The target is a GNAT-family acetyltransferase from Pseudonocardiaceae, possibly a single domain of the full protein. The starting design is a 70-residue minibinder with three helices, and how it sits on the target is uncertain, since it has no convincing placement. Every structure and binding outcome here is a computed prediction, and none comes from an assay.

Target sequence: MDWVITTADVRDAGEVMTVQRAAYVSEAQLYDNPHFSALREPIEEIREAIAAGEVLVAKAGTRIVGAVRGTRQGEECHVGRLVVAPDMRGRGIGAALLRAVEARNRPEVRRFVLFTGDRSVANIRLYLKAGYLETDRRVVAETLSLVYLAKPSE

Starting binder sequence: NSEEYFKRIKERLAKAKNKEEMEKVFDEFIRYLSKKSKEGGGSDSDDASYYFNQFQEFKDAFIRQARRLR

This is the structural model for those sequences.
């Protein structure tokens, strides 16, 4: 099945919210935490990110099957909310979305930055394969740390 | 208490008028979080989840403020 990546339209906000919540269930389960911010994000915040041009989506036909956000601040691009519909995983969509958001923002920044919990092993592997390196790590609890990753824009 | 702190720091973030003020608030938040995790010693997983949620919420607020100041 073919899919294409494009900038999200404001009319896509409901579908972006839906795929985000579906994709984050397994992430929330890794932390035994049903109150993850990505599961609770109000649609107005998603609309704001879309209106600012920060959101890219992957579409299979008319269906949104993945999304990613890049927010520029100074010389950094904060990458986040990288999601793929659970039934569409394993097809390279996540990596393609990550490459697309990087390419979109590369001329304007010196590096891409993000964070994740250390239990998010699959996401960390994706970022490491994409050339990100761990730049910091902060202990939150005996068995939980926050991992900060960065990648130079060139 | 921690709940009041997290409310206040997010309010300060929303009032930050430039990148320097935002980063100062972010650094203060991270130092507070690191201090609280040391004080808890990692003995209560509910505390870890709570602080992780607060970090996620703070980062969401940070990104929103960055967008508004562009």

Each mutant is built on the incumbent, the best design so far, and compared with it. Replacements are always in the binder.

What does F52->H + Q56->L + R64->N do to predicted binding?

Result: It weakens it. These replacements put a polar ring, a hydrophobic side chain and a neutral amide into the third helix. Neither design docks convincingly, so contacts cannot explain the decline. The starting design remains the incumbent.

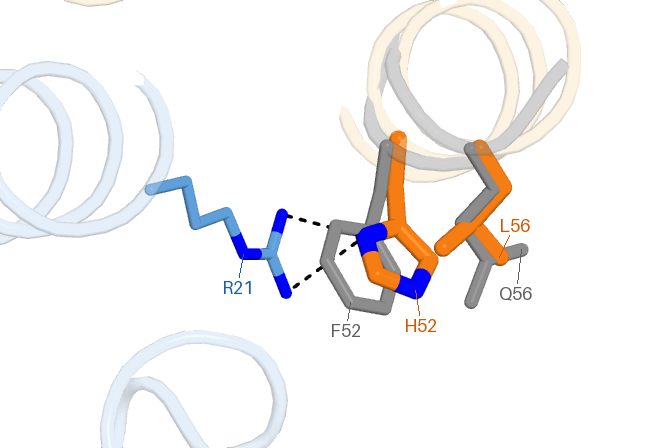
F52->H + Q56->L near target R21, with the old binder overlaid on the new pose, old side chains in gray, new ones in orange and target residues in blue. These views use one predicted model apiece and draw its polar contacts as dashes; the discussion ignores those that don't recur across predictions.

After K19->R + F52->L + F55->D, does predicted binding go down?

Result: Yes, it goes down. The mutant keeps a positive charge in the second helix but gives up two aromatic rings in the third, one for an acid. Losing hydrophobic surface may matter, though without a dependable pose that is a guess.

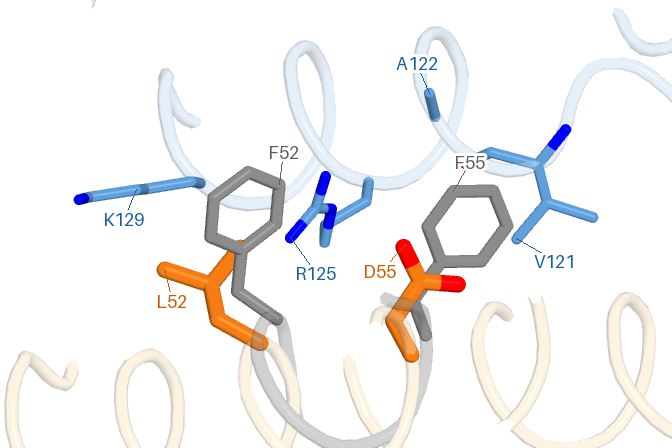
F52->L + F55->D near target V121, A122, R125 and K129, with the old binder overlaid on the new pose.

Is E57->D + I63->M + A66->W predicted to help, hurt or be neutral?

Result: It hurts. The third helix receives a shorter acid, a more flexible hydrophobic side chain and a much bulkier one. The placement stays unresolved, and no single replacement can be blamed.

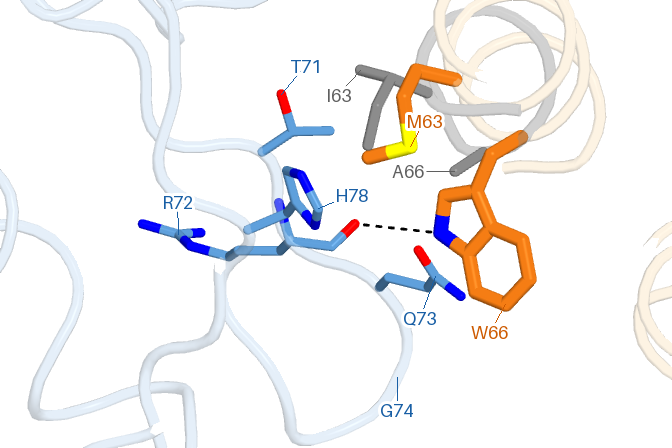
I63->M + A66->W beside target T71, R72, Q73 and H78.

What does K59->H do to predicted binding?

Result: It strengthens it greatly. The binder now has a well-defined pose, with H59, in the third helix, resting against target F115. A compact, mostly uncharged ring plausibly suits that aromatic neighbour better than a long, charged lysine. This replacement comes alone, so it earns the credit, and the mutant becomes the incumbent.

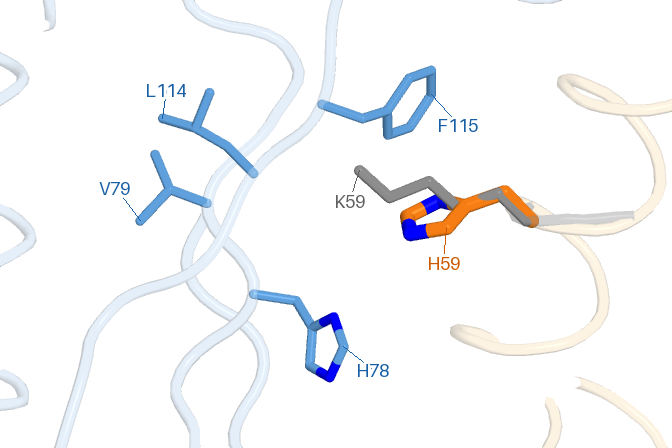
K59->H beside target H78, V79, L114 and F115.

With G41->P + R67->N + R70->W, does predicted binding drop?

Result: Yes, it drops. In the incumbent, R67 of the third helix lies across target E48, A49 and A52 and forms a salt bridge with target E54. N67 instead hydrogen-bonds to the backbone of target R72, and the pose shifts.

In the binder's loops, P41 loses glycine's faint contact with target E142, while W70 removes a positive charge near target R72 but only grazes target Q73. A few new contacts form around target A141 and T143, and others disappear. The gains seem too small to repay the loss of the arginine's contacts. The incumbent stays.

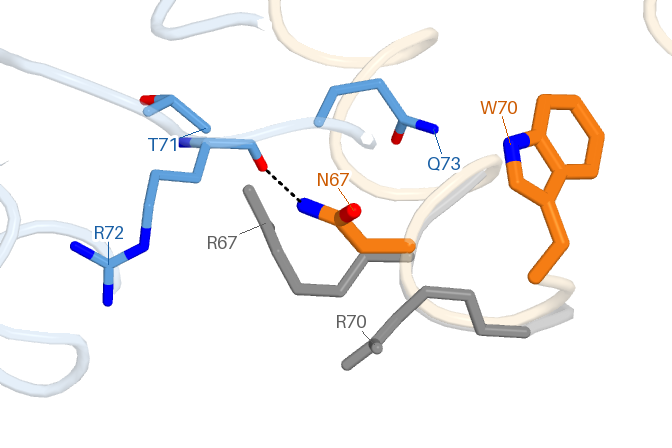
R67->N + R70->W near target T71, R72 and Q73, with the old binder overlaid on the new pose.

How does S49->N + R67->E rate in the prediction: helpful, harmful or neutral?

Result: Very harmful. The mutant no longer docks reliably. S49, in the third helix, touches target N33, and asparagine needs more room there. The likelier culprit is E67, which replaces a positive charge with a negative one beside target E48 and E54, though the two effects are not separated.

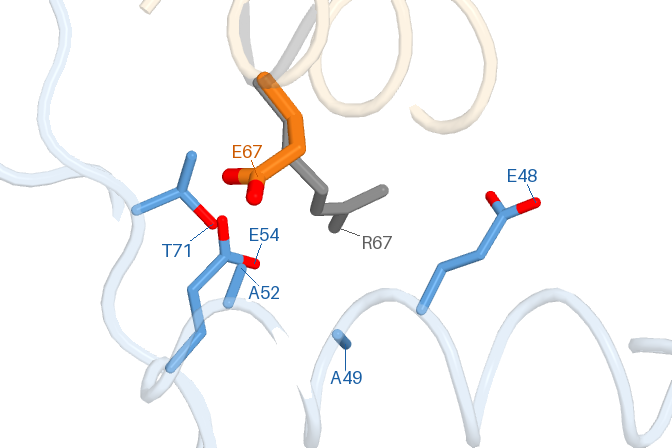
R67->E beside target E48, A49, A52 and E54, with the mutant overlaid on the incumbent's pose.

What is the predicted effect of A48->W + A66->T + R70->D on binding?

Result: It weakens it sharply. Both alanines belong to the third helix, where A48 meets target L144 and A66 meets target Q73. Tryptophan and branched threonine may crowd these close fits. D70 could in principle attract target R72, but with no settled pose there is no sign that it does.

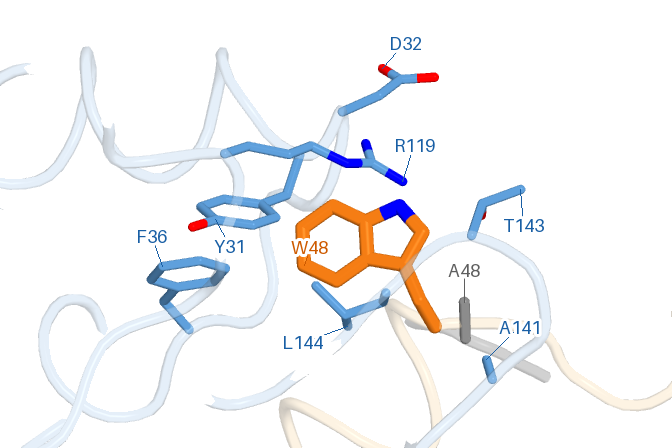
A48->W among target Y31, F36, T143 and L144, with the mutant overlaid on the incumbent's pose.

Does predicted binding fall after L33->M + E57->Q + R67->Y?

Result: Yes, steeply. The incumbent's E57 pairs with target R40, and its R67 with target E54. Glutamine and tyrosine are uncharged, so this mutant forfeits both salt bridges, which may be why its placement becomes uncertain. Methionine also alters the second-helix side chain that leans on target V140.

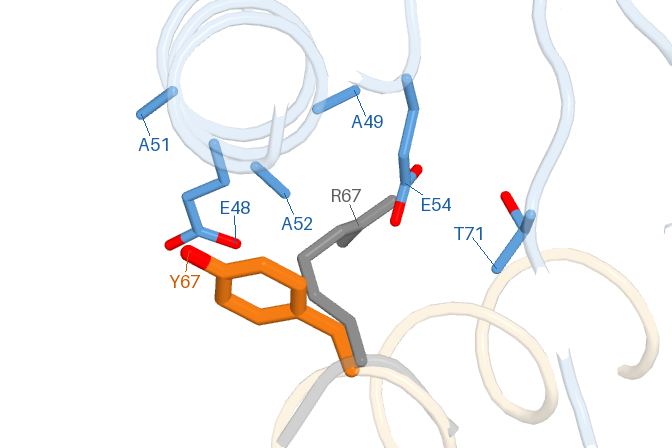
R67->Y beside target E48, A49, A52 and E54, with the mutant overlaid on the incumbent's pose.

Should K19->F help, hurt or leave predicted binding alone?

Result: It hurts badly. K19, early in the second helix, lies against G74 in a target loop, and phenylalanine alone is enough to cost the binder its defined pose. A rigid hydrophobic ring may suit this spot poorly, but such a modest contact hardly explains so large a fall.

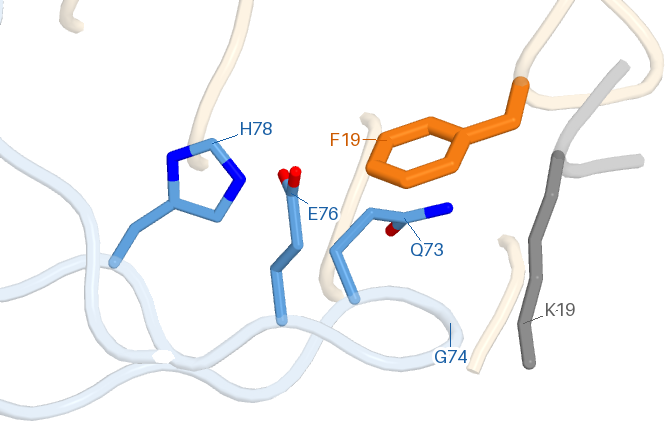
K19->F beside target Q73, G74, E76 and H78.

What does K19->I + A48->L + N53->G do to modelled binding?

Result: It weakens it greatly. Again no reliable pose emerges. Position 19 turns hydrophobic once more, and the alanine facing target L144 is again enlarged. Glycine also removes the side chain with which N53 hydrogen-bonds to target N33 and touches target H35, and it may loosen the third helix. Any of these could contribute.

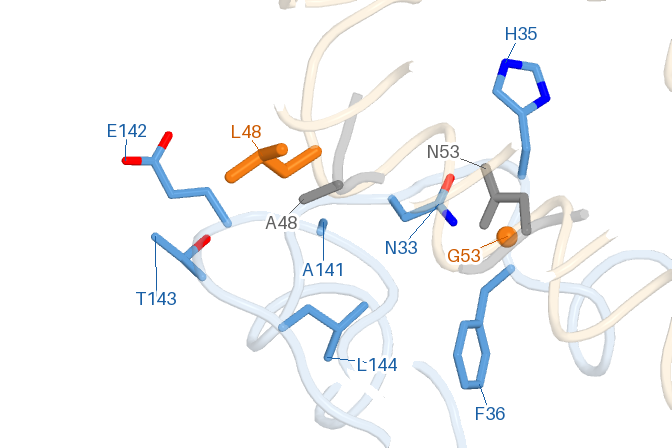
A48->L + N53->G near target N33, H35, F36 and L144.

After D27->E + S45->E, does predicted binding go down?

Result: No, it goes up instead. Neither original residue has a lasting contact with the target. Now E27, in the second helix, forms a salt bridge with target R138, and E45, at the start of the third, forms one with target R119. Glutamate's length presumably brings a negative charge within reach of each arginine, though their separate shares are unknown.

Elsewhere, binder K19 picks up a contact with target Q73, and binder S37 loses a hydrogen bond to the backbone of target V139. Both replacements carry forward in the new incumbent.

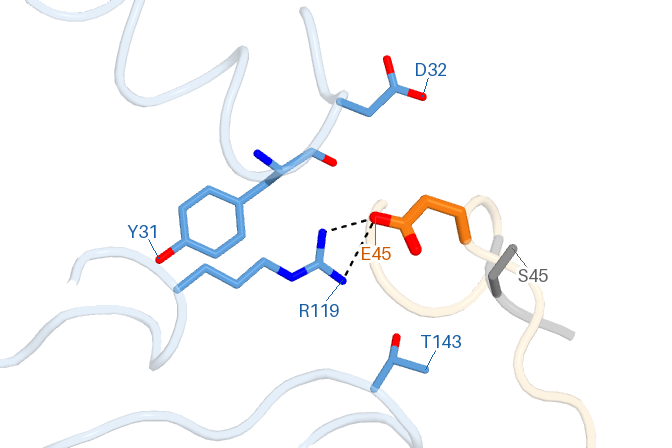
S45->E beside target Y31, D32, R119 and T143.

Is N1->D + S37->A + I63->L helpful, harmful or neutral for predicted binding?

Result: Neutral. Position 1 stays clear of the target, and L63 covers target T71 and H78 just as isoleucine does. Late in the second helix, A37 nestles against target V139, V140 and A141, where serine meets only A141. Binder R70 gains a salt bridge with target E54, while binder K19 leaves target Q73. The changes bring no net benefit, so the incumbent stays.

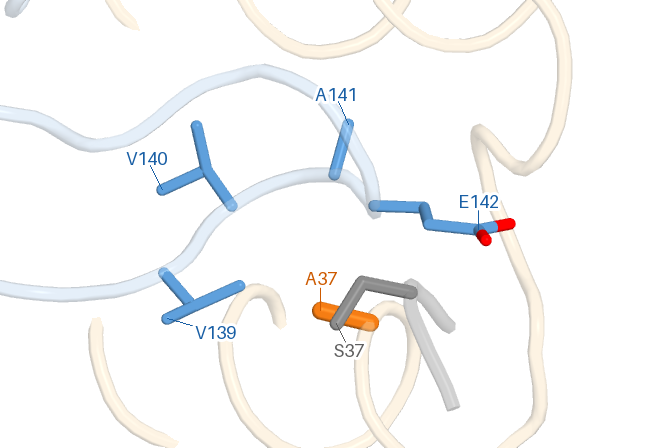
S37->A beside target V139, V140, A141 and E142.

What happens to predicted binding with F52->L + Q56->A?

Result: It weakens dramatically. In the incumbent, F52 sits in a hydrophobic cluster of target Y31, F36, L144 and L146. One helical turn along, Q56 lies on target F36 and hydrogen-bonds to the backbone of target S37. Leucine probably underfills the cluster, and alanine cannot make that hydrogen bond. The mutant has no dependable pose.

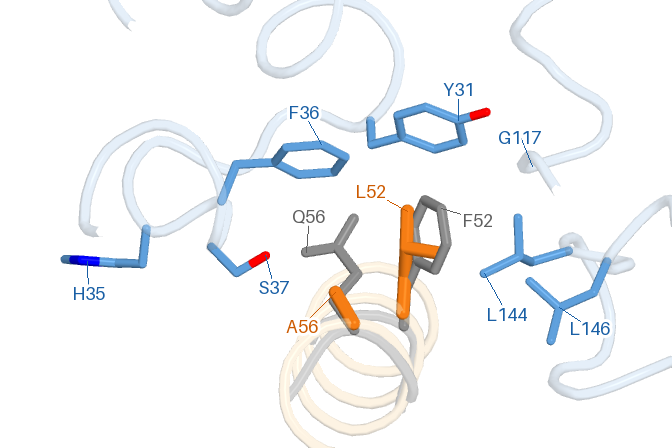
F52->L + Q56->A among target Y31, F36, S37, L144 and L146.

Does F52->Y + N53->Q + D60->F lower predicted binding?

Result: Yes, by a wide margin. Here too the placement becomes uncertain. Tyrosine brings a hydroxyl into the hydrophobic cluster, and glutamine may overshoot the hydrogen bond to target N33. Phenylalanine can replace neither D60's hydrogen bond to target S37 nor its salt bridge with target R81. With three third-helix contacts disturbed together, the blame cannot be divided.

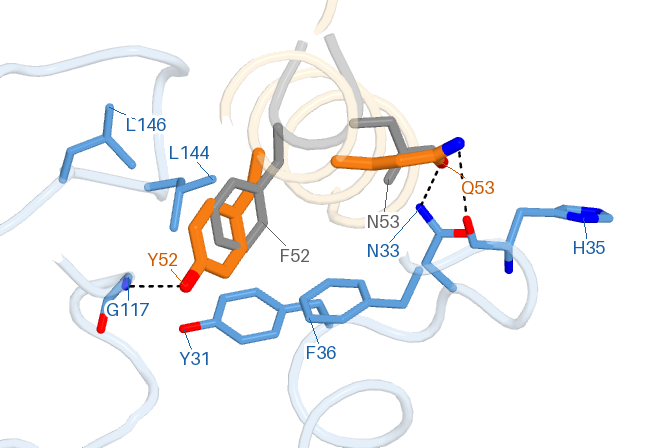
F52->Y + N53->Q near target Y31, N33, H35, F36 and L146.

Is S49->N + R64->N + R67->L expected to help, hurt or be neutral?

Result: It hurts severely. The incumbent's R64 and R67 lie along an acidic target helix and its adjoining loop, forming salt bridges with target E45 and E54 respectively. Neither asparagine nor leucine supplies the charge, a likely reason the mutant fails to settle. The larger side chain facing target N33 may add to the trouble.

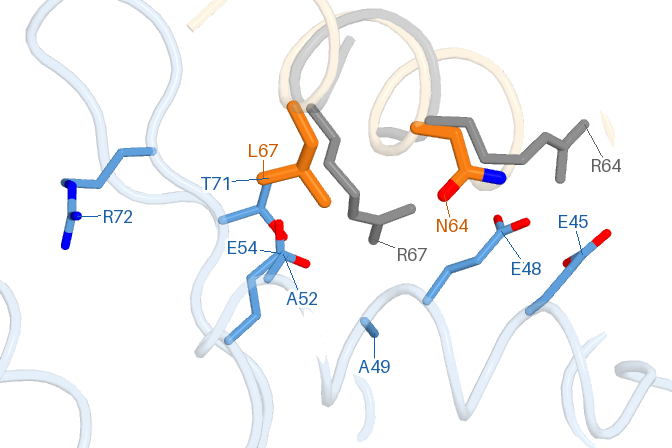
R64->N + R67->L near target E45, E48, A52 and E54, with the mutant overlaid on the incumbent's pose.

What does E23->K + D44->S + E57->D do to predicted binding?

Result: It strengthens it. D57 keeps the salt bridge with target R40 using a shorter side chain. In the second helix, K23 gives up a glancing contact with target Q73, while S44, in a loop, begins to brush target T143. Binder R70 gains a salt bridge with target E54, and binder K19 slips off target Q73.

Those last two changes also appear in the neutral mutant, so the contacts do not clearly explain the gain. All three replacements carry forward, including E57->D, which earlier belonged to a losing combination.

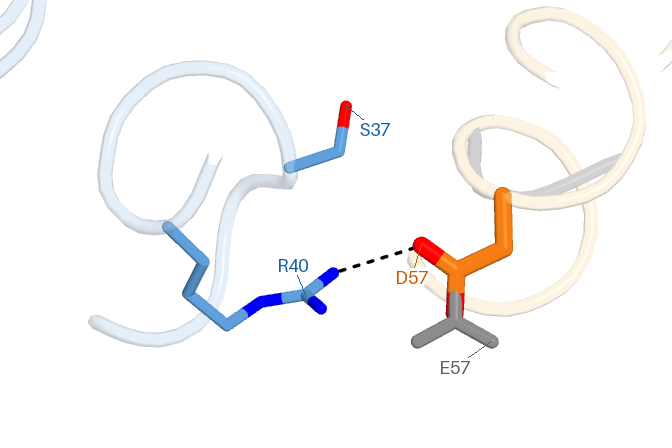
E57->D beside target S37 and R40.

After F26->D + I30->L + S37->A, does predicted binding decline?

Result: No, it rises. All three positions lie in the second helix. A37 touches target V139, V140 and A141, where this incumbent's serine touches only V140, and L30 preserves the contact with target R138. D26 abandons phenylalanine's contact with target Y148 and finds no steady partner.

A methyl group plausibly suits that hydrophobic strand, but S37->A also appears in the neutral mutant, so it cannot take sole credit. This mutant becomes the incumbent.

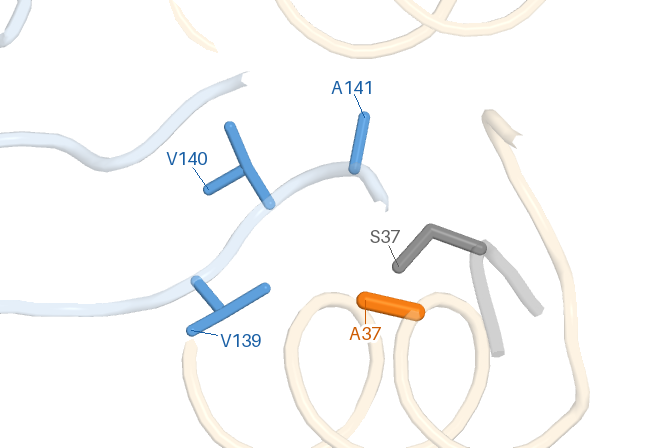
S37->A beside target V139, V140 and A141.

The best design overall carries E23->K + F26->D + D27->E + I30->L + S37->A + D44->S + S45->E + E57->D + K59->H. It is predicted to bind far better than the start, with a well-defined interface.

Final binder sequence: NSEEYFKRIKERLAKAKNKEEMKKVDEEFLRYLSKKAKEGGGSSEDDASYYFNQFQDFHDAFIRQARRLR

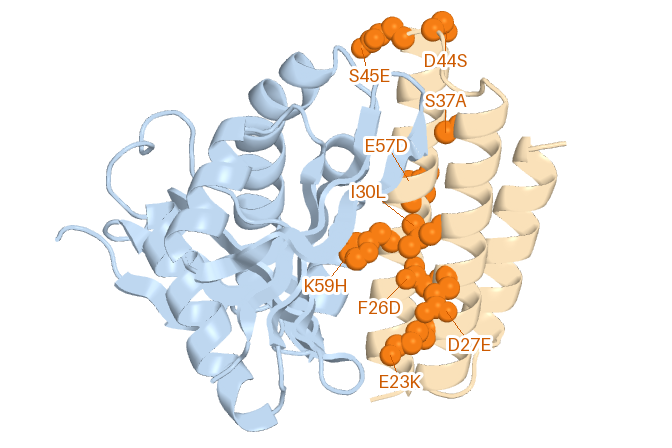
The whole final complex, with the target in pale blue, the binder in pale orange and side chains that differ from the start as orange spheres.

The predictions favor an interface carried by the binder's third helix, with rings at its centre. H59 against target F115 is the one gain traced to a single replacement. F55 covers target F115, L146 and Y148, and F52 fills the cluster of target Y31, F36, L144 and L146. Beside them, the amides N53 and Q56 hydrogen-bond to the target's N33 to S37 stretch. Further along, F62 and I63 rest on target H78, while the second helix offers hydrophobic L30, L33 and A37 to the target's R138 to A141 strand.

Around this core, the predictions favor matched charges: acids at binder positions 45, 57 and 60 for target R119, R40 and R81, and arginines at 64 and 67 for target E45 and E54. The salt bridge from binder E27 to target R138 is less certain, as it is missing from the final interface.

The predictions disfavor removing those charges, replacing F52, enlarging the binder's small side chains at 48, 49 and 66, or making position 19 hydrophobic. Apart from K19->F, those warnings come from combined replacements, so they are firmer about the combinations than about any one position.